# Mutations at the interface of a nanobody and an Agromyces addiction module component

Target, an addiction module component from Agromyces (possibly one domain of it): MGMTEDTAAGRVEIERWWPHLSIEAKHRLLAELDADLDAETVAEIESITGGAAPDRLTPAEQRFVITQIEAVD

Starting nanobody (VHH): QWQLVESGGGLVQAGGSLRLSCTASGFTSEIVLEGWYRQTAGNEREWVAFITEGGGEFYADSVEGRFTISRDNAKNTVYLQMNSLKPEDTAVYYCAARALDKSRYRFILYWGQGTPVTVSS

Modelled complex:
């Protein structure tokens, strides 16, 4: 069973779970974008996706998070 | 109340260097990302570099290897050291801070007033 390839091929797009993370999880993730995700953050992602979560962000995902602009009303 | 104050812009010849500074004050929210965007006439602002609370440094591809972001927490100041400048680096450079707004349950992006940088060939 090719878990590494299957994990990469089955990776849930960050756009599908990032908006649903708690503000606290977003904060912890933003503080250390290039580190392994902590267990609490992984558990939130798993809850949102129904099971799949990455162990760390790819460079593309890091850029998504850095450049995401939220409108201020 | 809050302020982001940039300095260090100016005119420089290609191949030269400049150091931009941004001092943050008056924020009651936690700043989680701090750094720089830039804007040329007629275009949208593009990100240049950010530094995280944990000290991670992130750069746009167009500046990586030439620009270095750093932070002096004692002065609440972030610096952008710009080396090997090219005419295409000509832009207005904006300090930016992403701060946690707990009452809105989101992060807000705040901008400074901008400091112009012109790189002549």
């Amino acid at each position: 069973m090719g878990m590494t390839e299957d994990t990469a091929a089955g990776r849930v797009e960050i756009e599908r779970w990032w908006p649903h993370l708690s503000i606290e999880a977003k904060h912890r993730l933003l503080a250390e974008l290039d580190a392994d995700l902590d267990a609490e953050t992984v558990a939130e992602i798993e809850s949102i996706t129904g099971g799949a979560a990455p162990d760390r962000l790819t460079p593309a995902e890091q850029r998504f998070v850095i450049t995401q602009i939220e409108a201020v009303d | 109340q809050w302020q982001l104050v940039e300095s260090g812009g100016g005119l420089v010849q290609a191949g030269g260097s400049l150091r931009l500074s941004c001092t943050a004050s008056g924020f009651t929210s936690e700043i989680v990302l701090e750094g720089w965007y830039r804007q040329t006439a007629g275009n949208e602002r593009e990100w240049v570099a950010f530094i995280t609370e944990g000290g991670g440094e992130f750069y746009a591809d167009s500046v990586e290897g030439r620009f270095t972001i750093s932070r002096d927490n004692a002065k609440n100041t972030v610096y952008l050291q710009m080396n090997s400048l090219k005419p295409e680096d000509t832009a207005v450079y904006y300090c930016a801070a992403r701060a946690l707004d707990k009452s809105r349950y989101r992060f807000i992006l705040y901008w400074g007033q901008g400091t112009p940088v012109t790189v002549s060939s």

The site spans two helical stretches of the target and their adjoining loops. The first, from Ile23 to Asp34, meets all three of the binder's CDR loops. The second, from Gln62 to Val72, meets CDR2, CDR3 and framework residue Trp47. Numbering is sequential along each chain and follows no antibody scheme.

All structures and outcomes here are computed predictions, not laboratory measurements. Each variant is built on the best design so far, the incumbent, and compared with it.

## CDR2 and CDR3 across the two helices

With F58H in CDR2 and R98Q in CDR3, the binder likely ranks alongside the incumbent. His58 keeps the phenylalanine's contacts with target Leu33 and Ile66 but not those with Asp34 and Gln62. Arg98 hydrogen-bonds to the target backbone at Val65, Ile66 and Gln68, whereas Gln98 rests against Ile69. Neither mutation is kept.

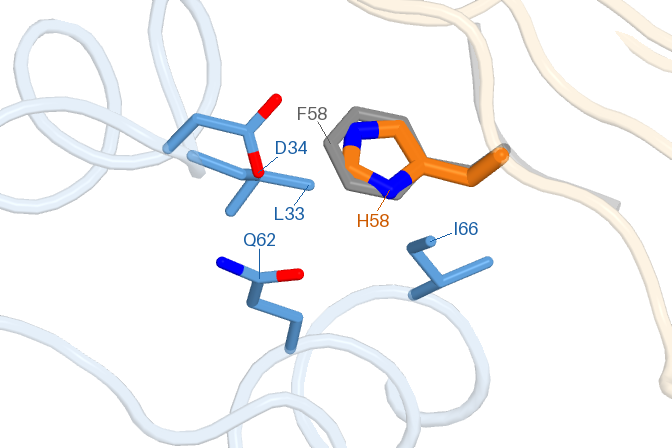
F58H beside target Leu33, Asp34, Gln62 and Ile66, with the old side chain in gray, the new one in orange and target residues in blue. Here and below, any dashes link polar atoms that lie close in one sampled model; a bond that most other predictions lack is treated as absent in the text.

Carrying G54A in CDR2 and R98S, the nanobody probably binds no differently from the incumbent. Ala54 preserves the backbone hydrogen bond to target Ala31 and adds contact with Glu32. Ser98 exchanges the arginine's hydrogen bonds for contact with target Ile69, as glutamine does, which suggests that those bonds are dispensable. The starting design stays.

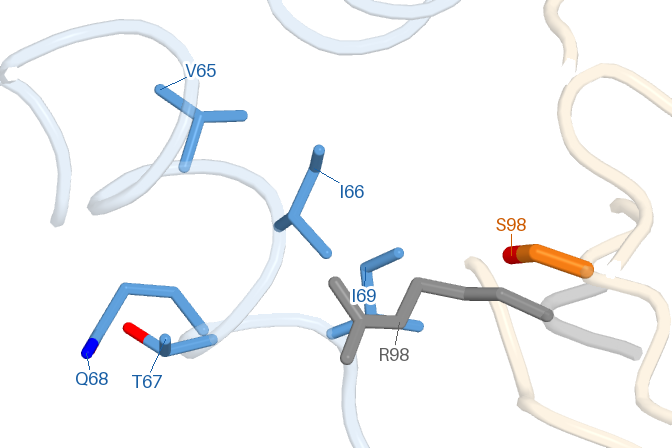
R98S with the target segment from Val65 to Ile69.

The Y105D variant, altered in CDR3, shows unchanged predicted binding. Tyr105 only grazes target Ile23, and Asp105 sits more firmly against it. A carboxylate has little to offer an aliphatic side chain, which may be why the closer contact brings no benefit. Tyrosine is retained.

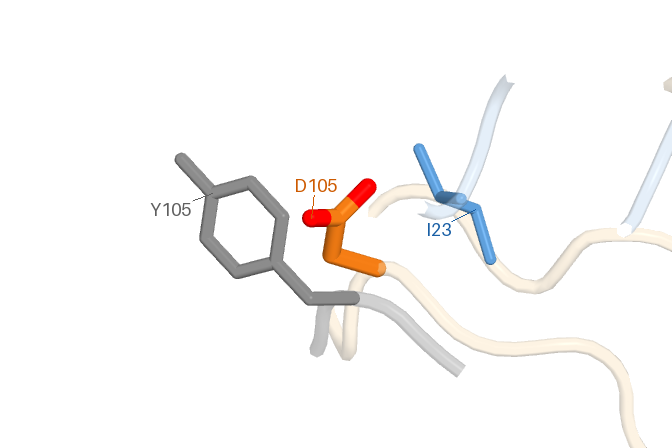
Y105D next to target Ile23.

The expected effect of F58S is to weaken the interaction. The binder's Phe58 lies across target Leu33, Asp34, Gln62 and Ile66, and with serine there the binder cannot be placed reliably. A small polar side chain presumably fails to cover this partly hydrophobic patch, and the mutation is dropped.

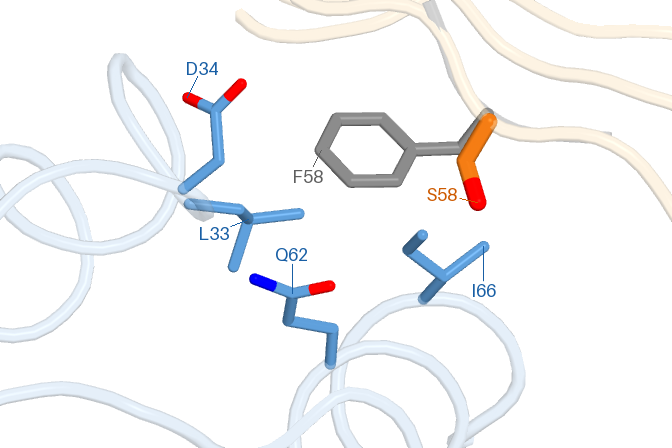
F58S, with the variant laid onto the earlier design's pose, near target Leu33, Asp34, Gln62 and Ile66.

With E53L in CDR2 and R98V, the binder likely ranks far above the incumbent. Leu53 stays against target Ala31 but gives up the glutamate's hydrogen bond to His27, which now bonds to binder Glu30. Val98 replaces the arginine's hydrogen bonds with a nonpolar contact to target Ile69. Better hydrophobic matching may explain the gain, although neither mutation is tested alone. Both pass into the new incumbent.

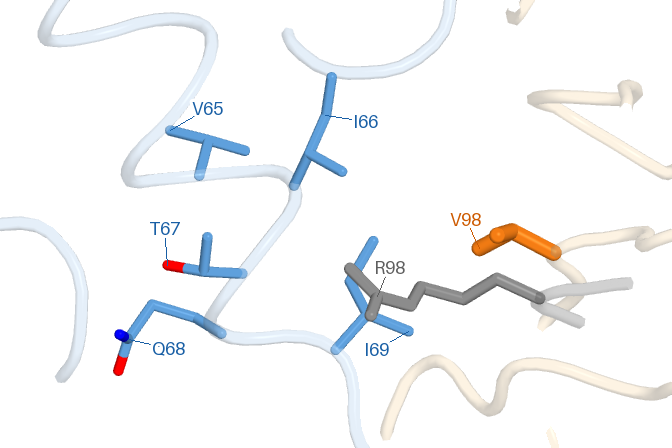
R98V with target Val65, Ile66, Thr67, Gln68 and Ile69.

## Target His27 and the flanking loops

Carrying E30P in CDR1, the nanobody is probably a weaker binder than the incumbent. Binder Glu30 hydrogen-bonds to target His27, while proline has no polar side-chain group and only brushes the ring. The lost bond is a plausible cause, though proline may also constrain the loop. Glutamate stays.

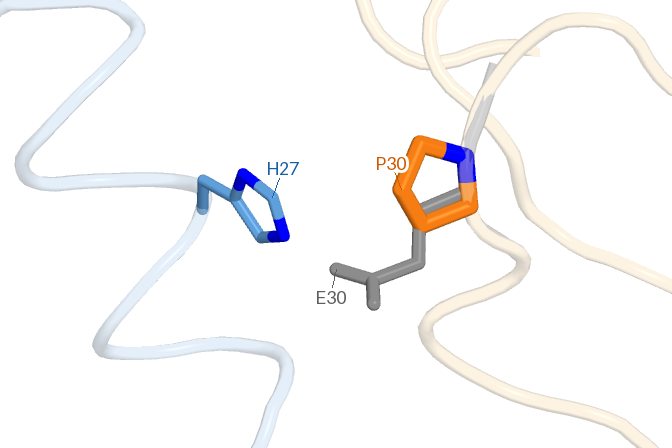
E30P beside target His27.

The variant combining F58D with L109F in CDR3 shows much poorer predicted binding. In the incumbent, Leu109 touches target Ala71 and pairs its backbone with Glu70 and Val72. In the variant the pose shifts, and Phe109 leans on target Ile66 and Glu70 without those bonds. Asp58 leaves target Leu33, Asp34 and Gln62 for Pro59 and Ala60. Repulsion from target Asp34 and the bulk of the new ring could each contribute, and both mutations are discarded.

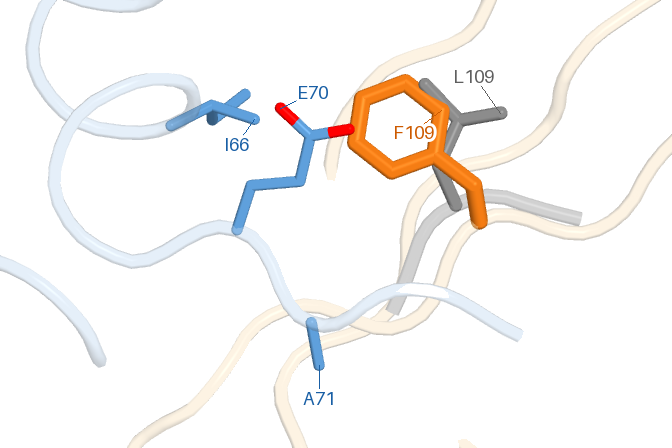
L109F, with the old binder laid onto the new pose, near target Ile66, Glu70 and Ala71.

Together, F58I and the CDR3 mutation I108V are predicted to strengthen the interaction greatly. Ile58 holds target Leu33 and Asp34 while releasing Gln62, and Val108 meets target Val72 as isoleucine does. Elsewhere, target Ala31 gains contact with binder Val32 and a backbone hydrogen bond with binder Leu53. The smaller hydrophobic side chains may let the binder settle more closely, but their shares cannot be separated. This variant becomes the incumbent.

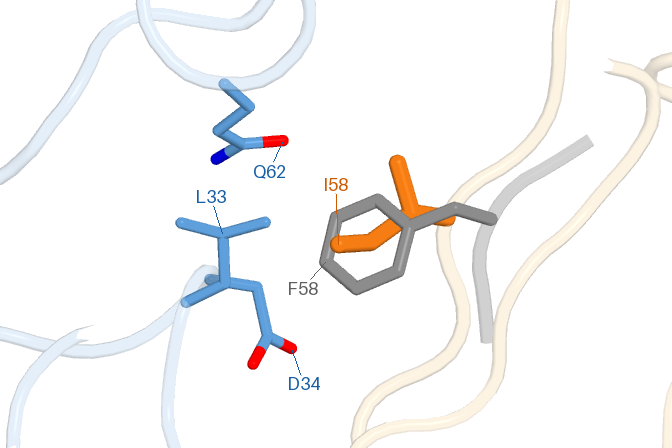
F58I with target Leu33, Asp34 and Gln62.

## The first target helix and the loop after it

With F107N in CDR3, the binder likely ranks far below the incumbent. Phe107 spreads over target Ile23, Lys26, His27 and Leu30, along one face of the helix. Asn107 hydrogen-bonds to His27 and still touches Leu30, but no longer reaches Ile23 or Lys26. The new bond appears to be a poor substitute for broad aromatic packing, so phenylalanine stays.

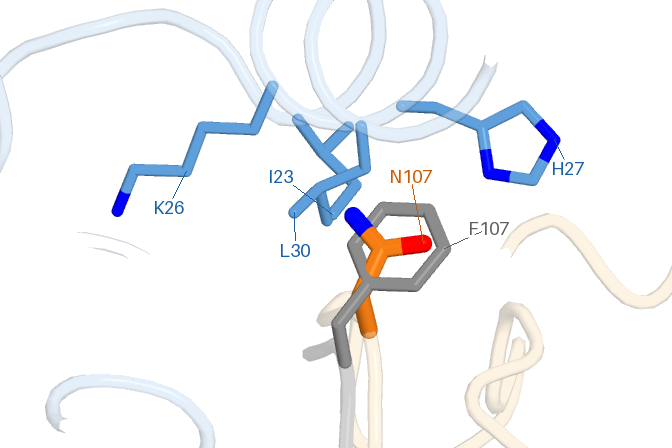
F107N against target Ile23, Lys26, His27 and Leu30.

Carrying G56S in CDR2 and the reversion V108I, the nanobody is probably a much weaker binder. Gly56 merely skims target Asp34, whereas Ser56 hydrogen-bonds to that residue's backbone and to target Glu32. However, Ile108 loses the valine's hold on target Val72, and binder Val32 parts from target Leu30 and Ala31. The added polar contacts seem not to repay the lost packing, and neither mutation is kept.

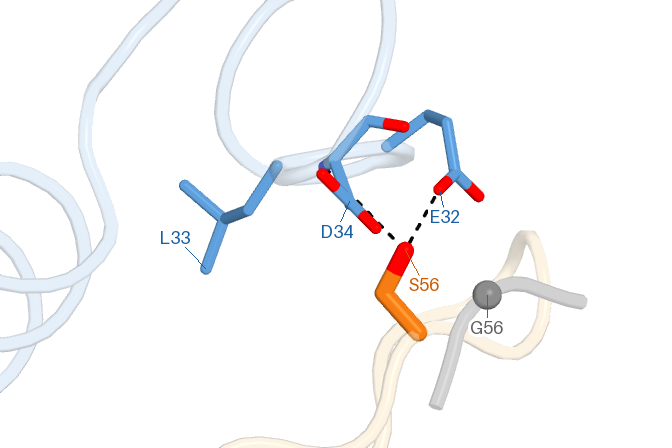
G56S beside target Glu32, Leu33 and Asp34.

The variant pairing G56S with F107L shows much poorer computed binding. Here Ser56, like glycine, hardly engages target Asp34. Leu107 retains target Ile23, Lys26 and His27 but misses Leu30, and binder Glu30 loses its bond to His27. Hydrophobicity alone may not suffice at position 107, although the serine could share responsibility. The incumbent stands.

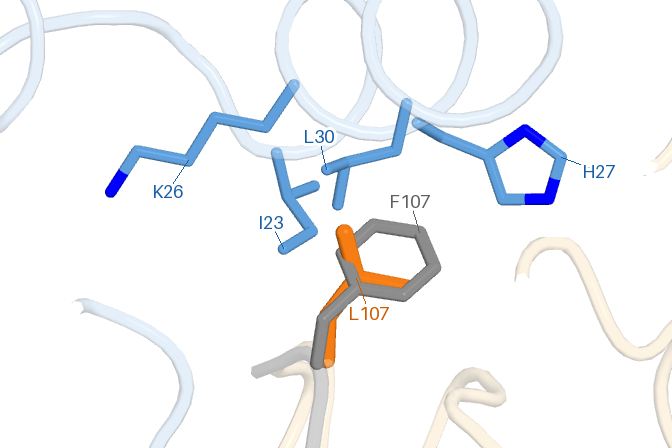
F107L against target Ile23, Lys26, His27 and Leu30.

The modelled effect of T52Y in CDR2 is a weaker interaction. Thr52 hydrogen-bonds to the backbone of target Ala31. Tyr52 instead extends over target Leu33, Asp34 and Gln62 and bonds to the glutamine, while binder Ile58 loses contact with target Leu33. The ring may be competing for a surface that is already covered, and threonine is retained.

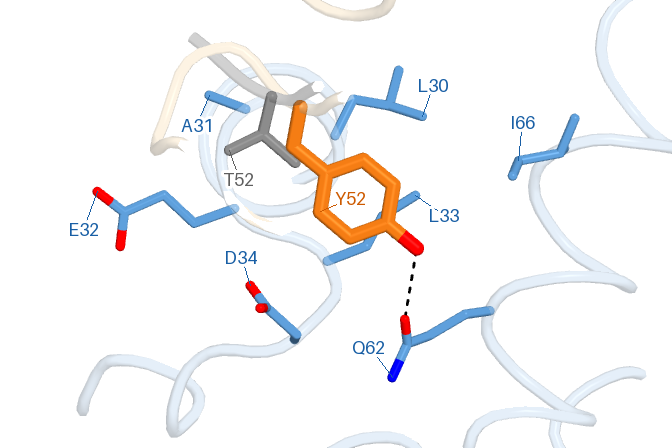
T52Y with target Leu30 through Asp34, Gln62 and Ile66.

## Contacts along both helices and the target's C-terminal tail

With V32F in CDR1 and L109W, the binder likely ranks far below the incumbent. Binder Val32 nestles among target His27, Leu30 and Ala31, and Leu109 runs along the tail from Glu70 to Val72. The variant yields no dependable binding arrangement, so there are no new contacts to interpret. Crowding by either large ring is possible, and both mutations are dropped.

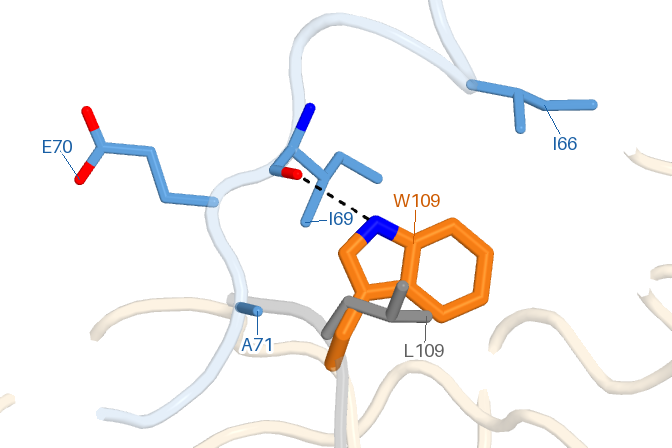
L109W with target Ile66, Ile69, Glu70 and Ala71.

Carrying E30P and the CDR3 mutation R106G, the nanobody probably binds much more weakly. Pro30 again forfeits the bond to target His27. Gly106 cannot form the arginine's salt bridge with target Glu70, and neighboring binder Tyr105 loses its contacts with target Ile23 and Glu24. E30P alone is unfavorable in an earlier incumbent, so the cost of R106G itself is uncertain. Neither is carried forward.

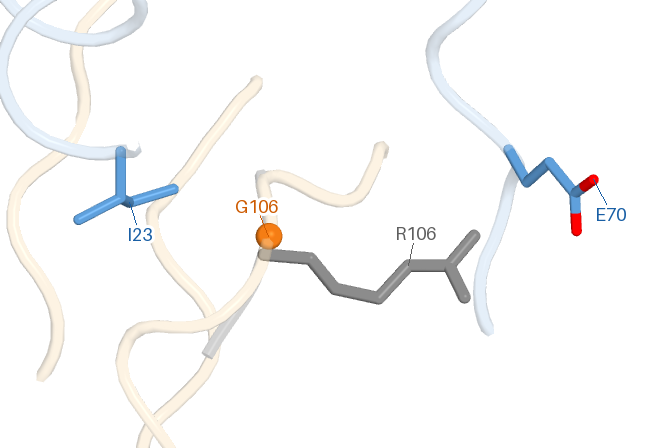
R106G with target Ile23 and Glu70.

The F50Y variant, altered in CDR2, shows better predicted binding. Both rings lie on target Ile66, the added hydroxyl makes no evident hydrogen bond to the target, and binder Leu33 loosens from target Leu33. The contacts do not explain the improvement. Tyr50 is carried into the new incumbent.

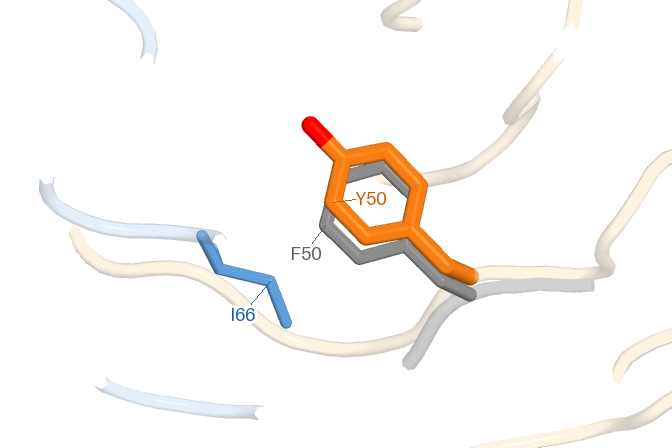
F50Y beside target Ile66.

L33P in CDR1 is expected to weaken the interaction greatly. Binder Leu33 makes only glancing contact with target Leu30, Leu33 and Ile69, and Pro33 has no stable partner. Yet the pose shifts, with binder Glu30 and Val32 both losing target His27. Proline restricts the backbone and lacks an amide hydrogen, so it may distort the segment that positions these neighbors. Leucine stays.

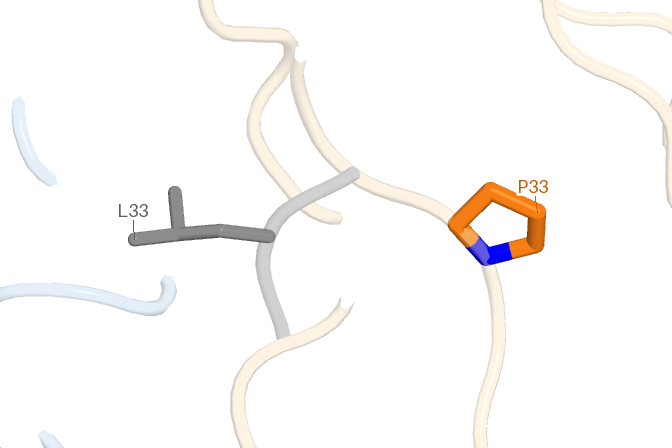
L33P, with the old binder laid onto the new pose and no target residue near enough to draw.

With T52S and F107I, the binder likely ranks far below the incumbent. Ser52 keeps a hydroxyl but loses the threonine's bond to the backbone of target Ala31, perhaps because the missing methyl group helps to orient it. Ile107 touches target Ile23, Lys26 and Leu30 but lacks the phenylalanine's contact with His27. Either loss could matter, and the pair is discarded.

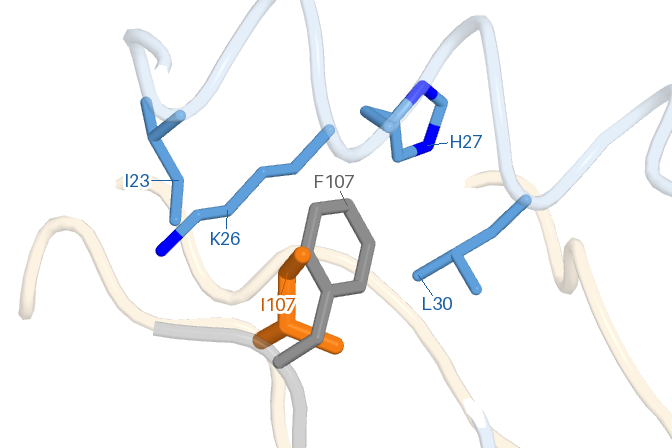
F107I against target Ile23, Lys26, His27 and Leu30.

Carrying L100I and Y105F, both in CDR3, the nanobody is probably a much weaker binder. Both positions remain on target Ile23, and Ile100 also reaches His27. Farther along the loop, binder Val108 leaves target Val72, and Leu109 loses its backbone bond to target Glu70. These conservative mutations may therefore act by reshaping CDR3, though their roles are not separated. The incumbent is unchanged.

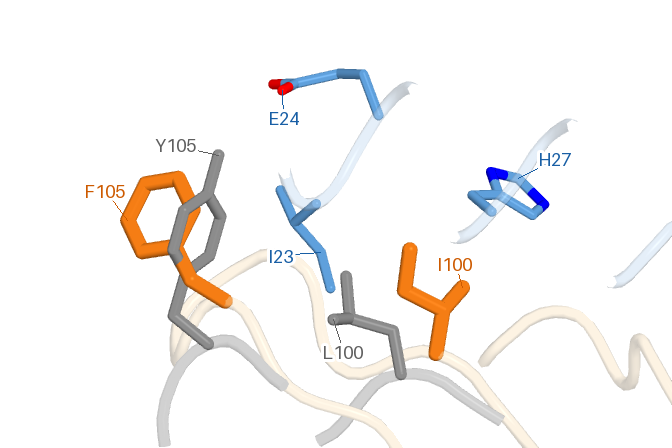
L100I and Y105F with target Ile23, Glu24 and His27.

## The whole interface

The best design overall carries F50Y, E53L, F58I, R98V and I108V. It is predicted to bind far better than the starting nanobody, and its interface is modelled with confidence.

Final sequence: QWQLVESGGGLVQAGGSLRLSCTASGFTSEIVLEGWYRQTAGNEREWVAYITLGGGEIYADSVEGRFTISRDNAKNTVYLQMNSLKPEDTAVYYCAAVALDKSRYRFVLYWGQGTPVTVSS

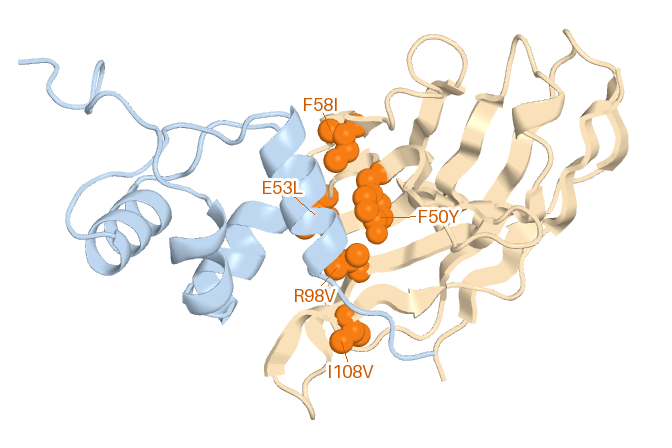
The final complex, with the target in pale blue, the binder in pale orange and side chains that differ from the start as orange spheres.

On the target's first helix, the predictions favor hydrophobic coverage supported by well-placed hydrogen bonds. Binder Phe107 lays an aromatic ring across target Lys26, His27 and Leu30, and every variant replacing it fares much worse, although only asparagine is tested alone. The binder's compact Val32 sits on the same helix, and its Glu30 gives target His27 a polar partner. The backbone of target Ala31 is held by the binder's small Thr52 and by the main chain of Leu53 and Gly54.

Across the rest of the site, the predictions favor aromatic rings at binder positions 47 and 50 over target Ile66, with tyrosine preferred to phenylalanine at 50, and binder Asp61 forms a salt bridge with target Arg63. The favored design puts modest aliphatic side chains at 53, 58, 98 and 108, facing target Ala31, Leu33, Ile69 and Val72 respectively, though these arrive in pairs. Binder Leu109 secures the target's tail through backbone hydrogen bonds.

The predictions disfavor proline at binder positions 30 and 33, serine at 58 and tyrosine at 52. Less certainly, because the evidence comes from double mutants, they disfavor large rings at 32 and 109, aspartate at 58 and serine at 56. Overall, they favor preserving close nonpolar packing and backbone pairing over adding side-chain hydrogen bonds at their expense.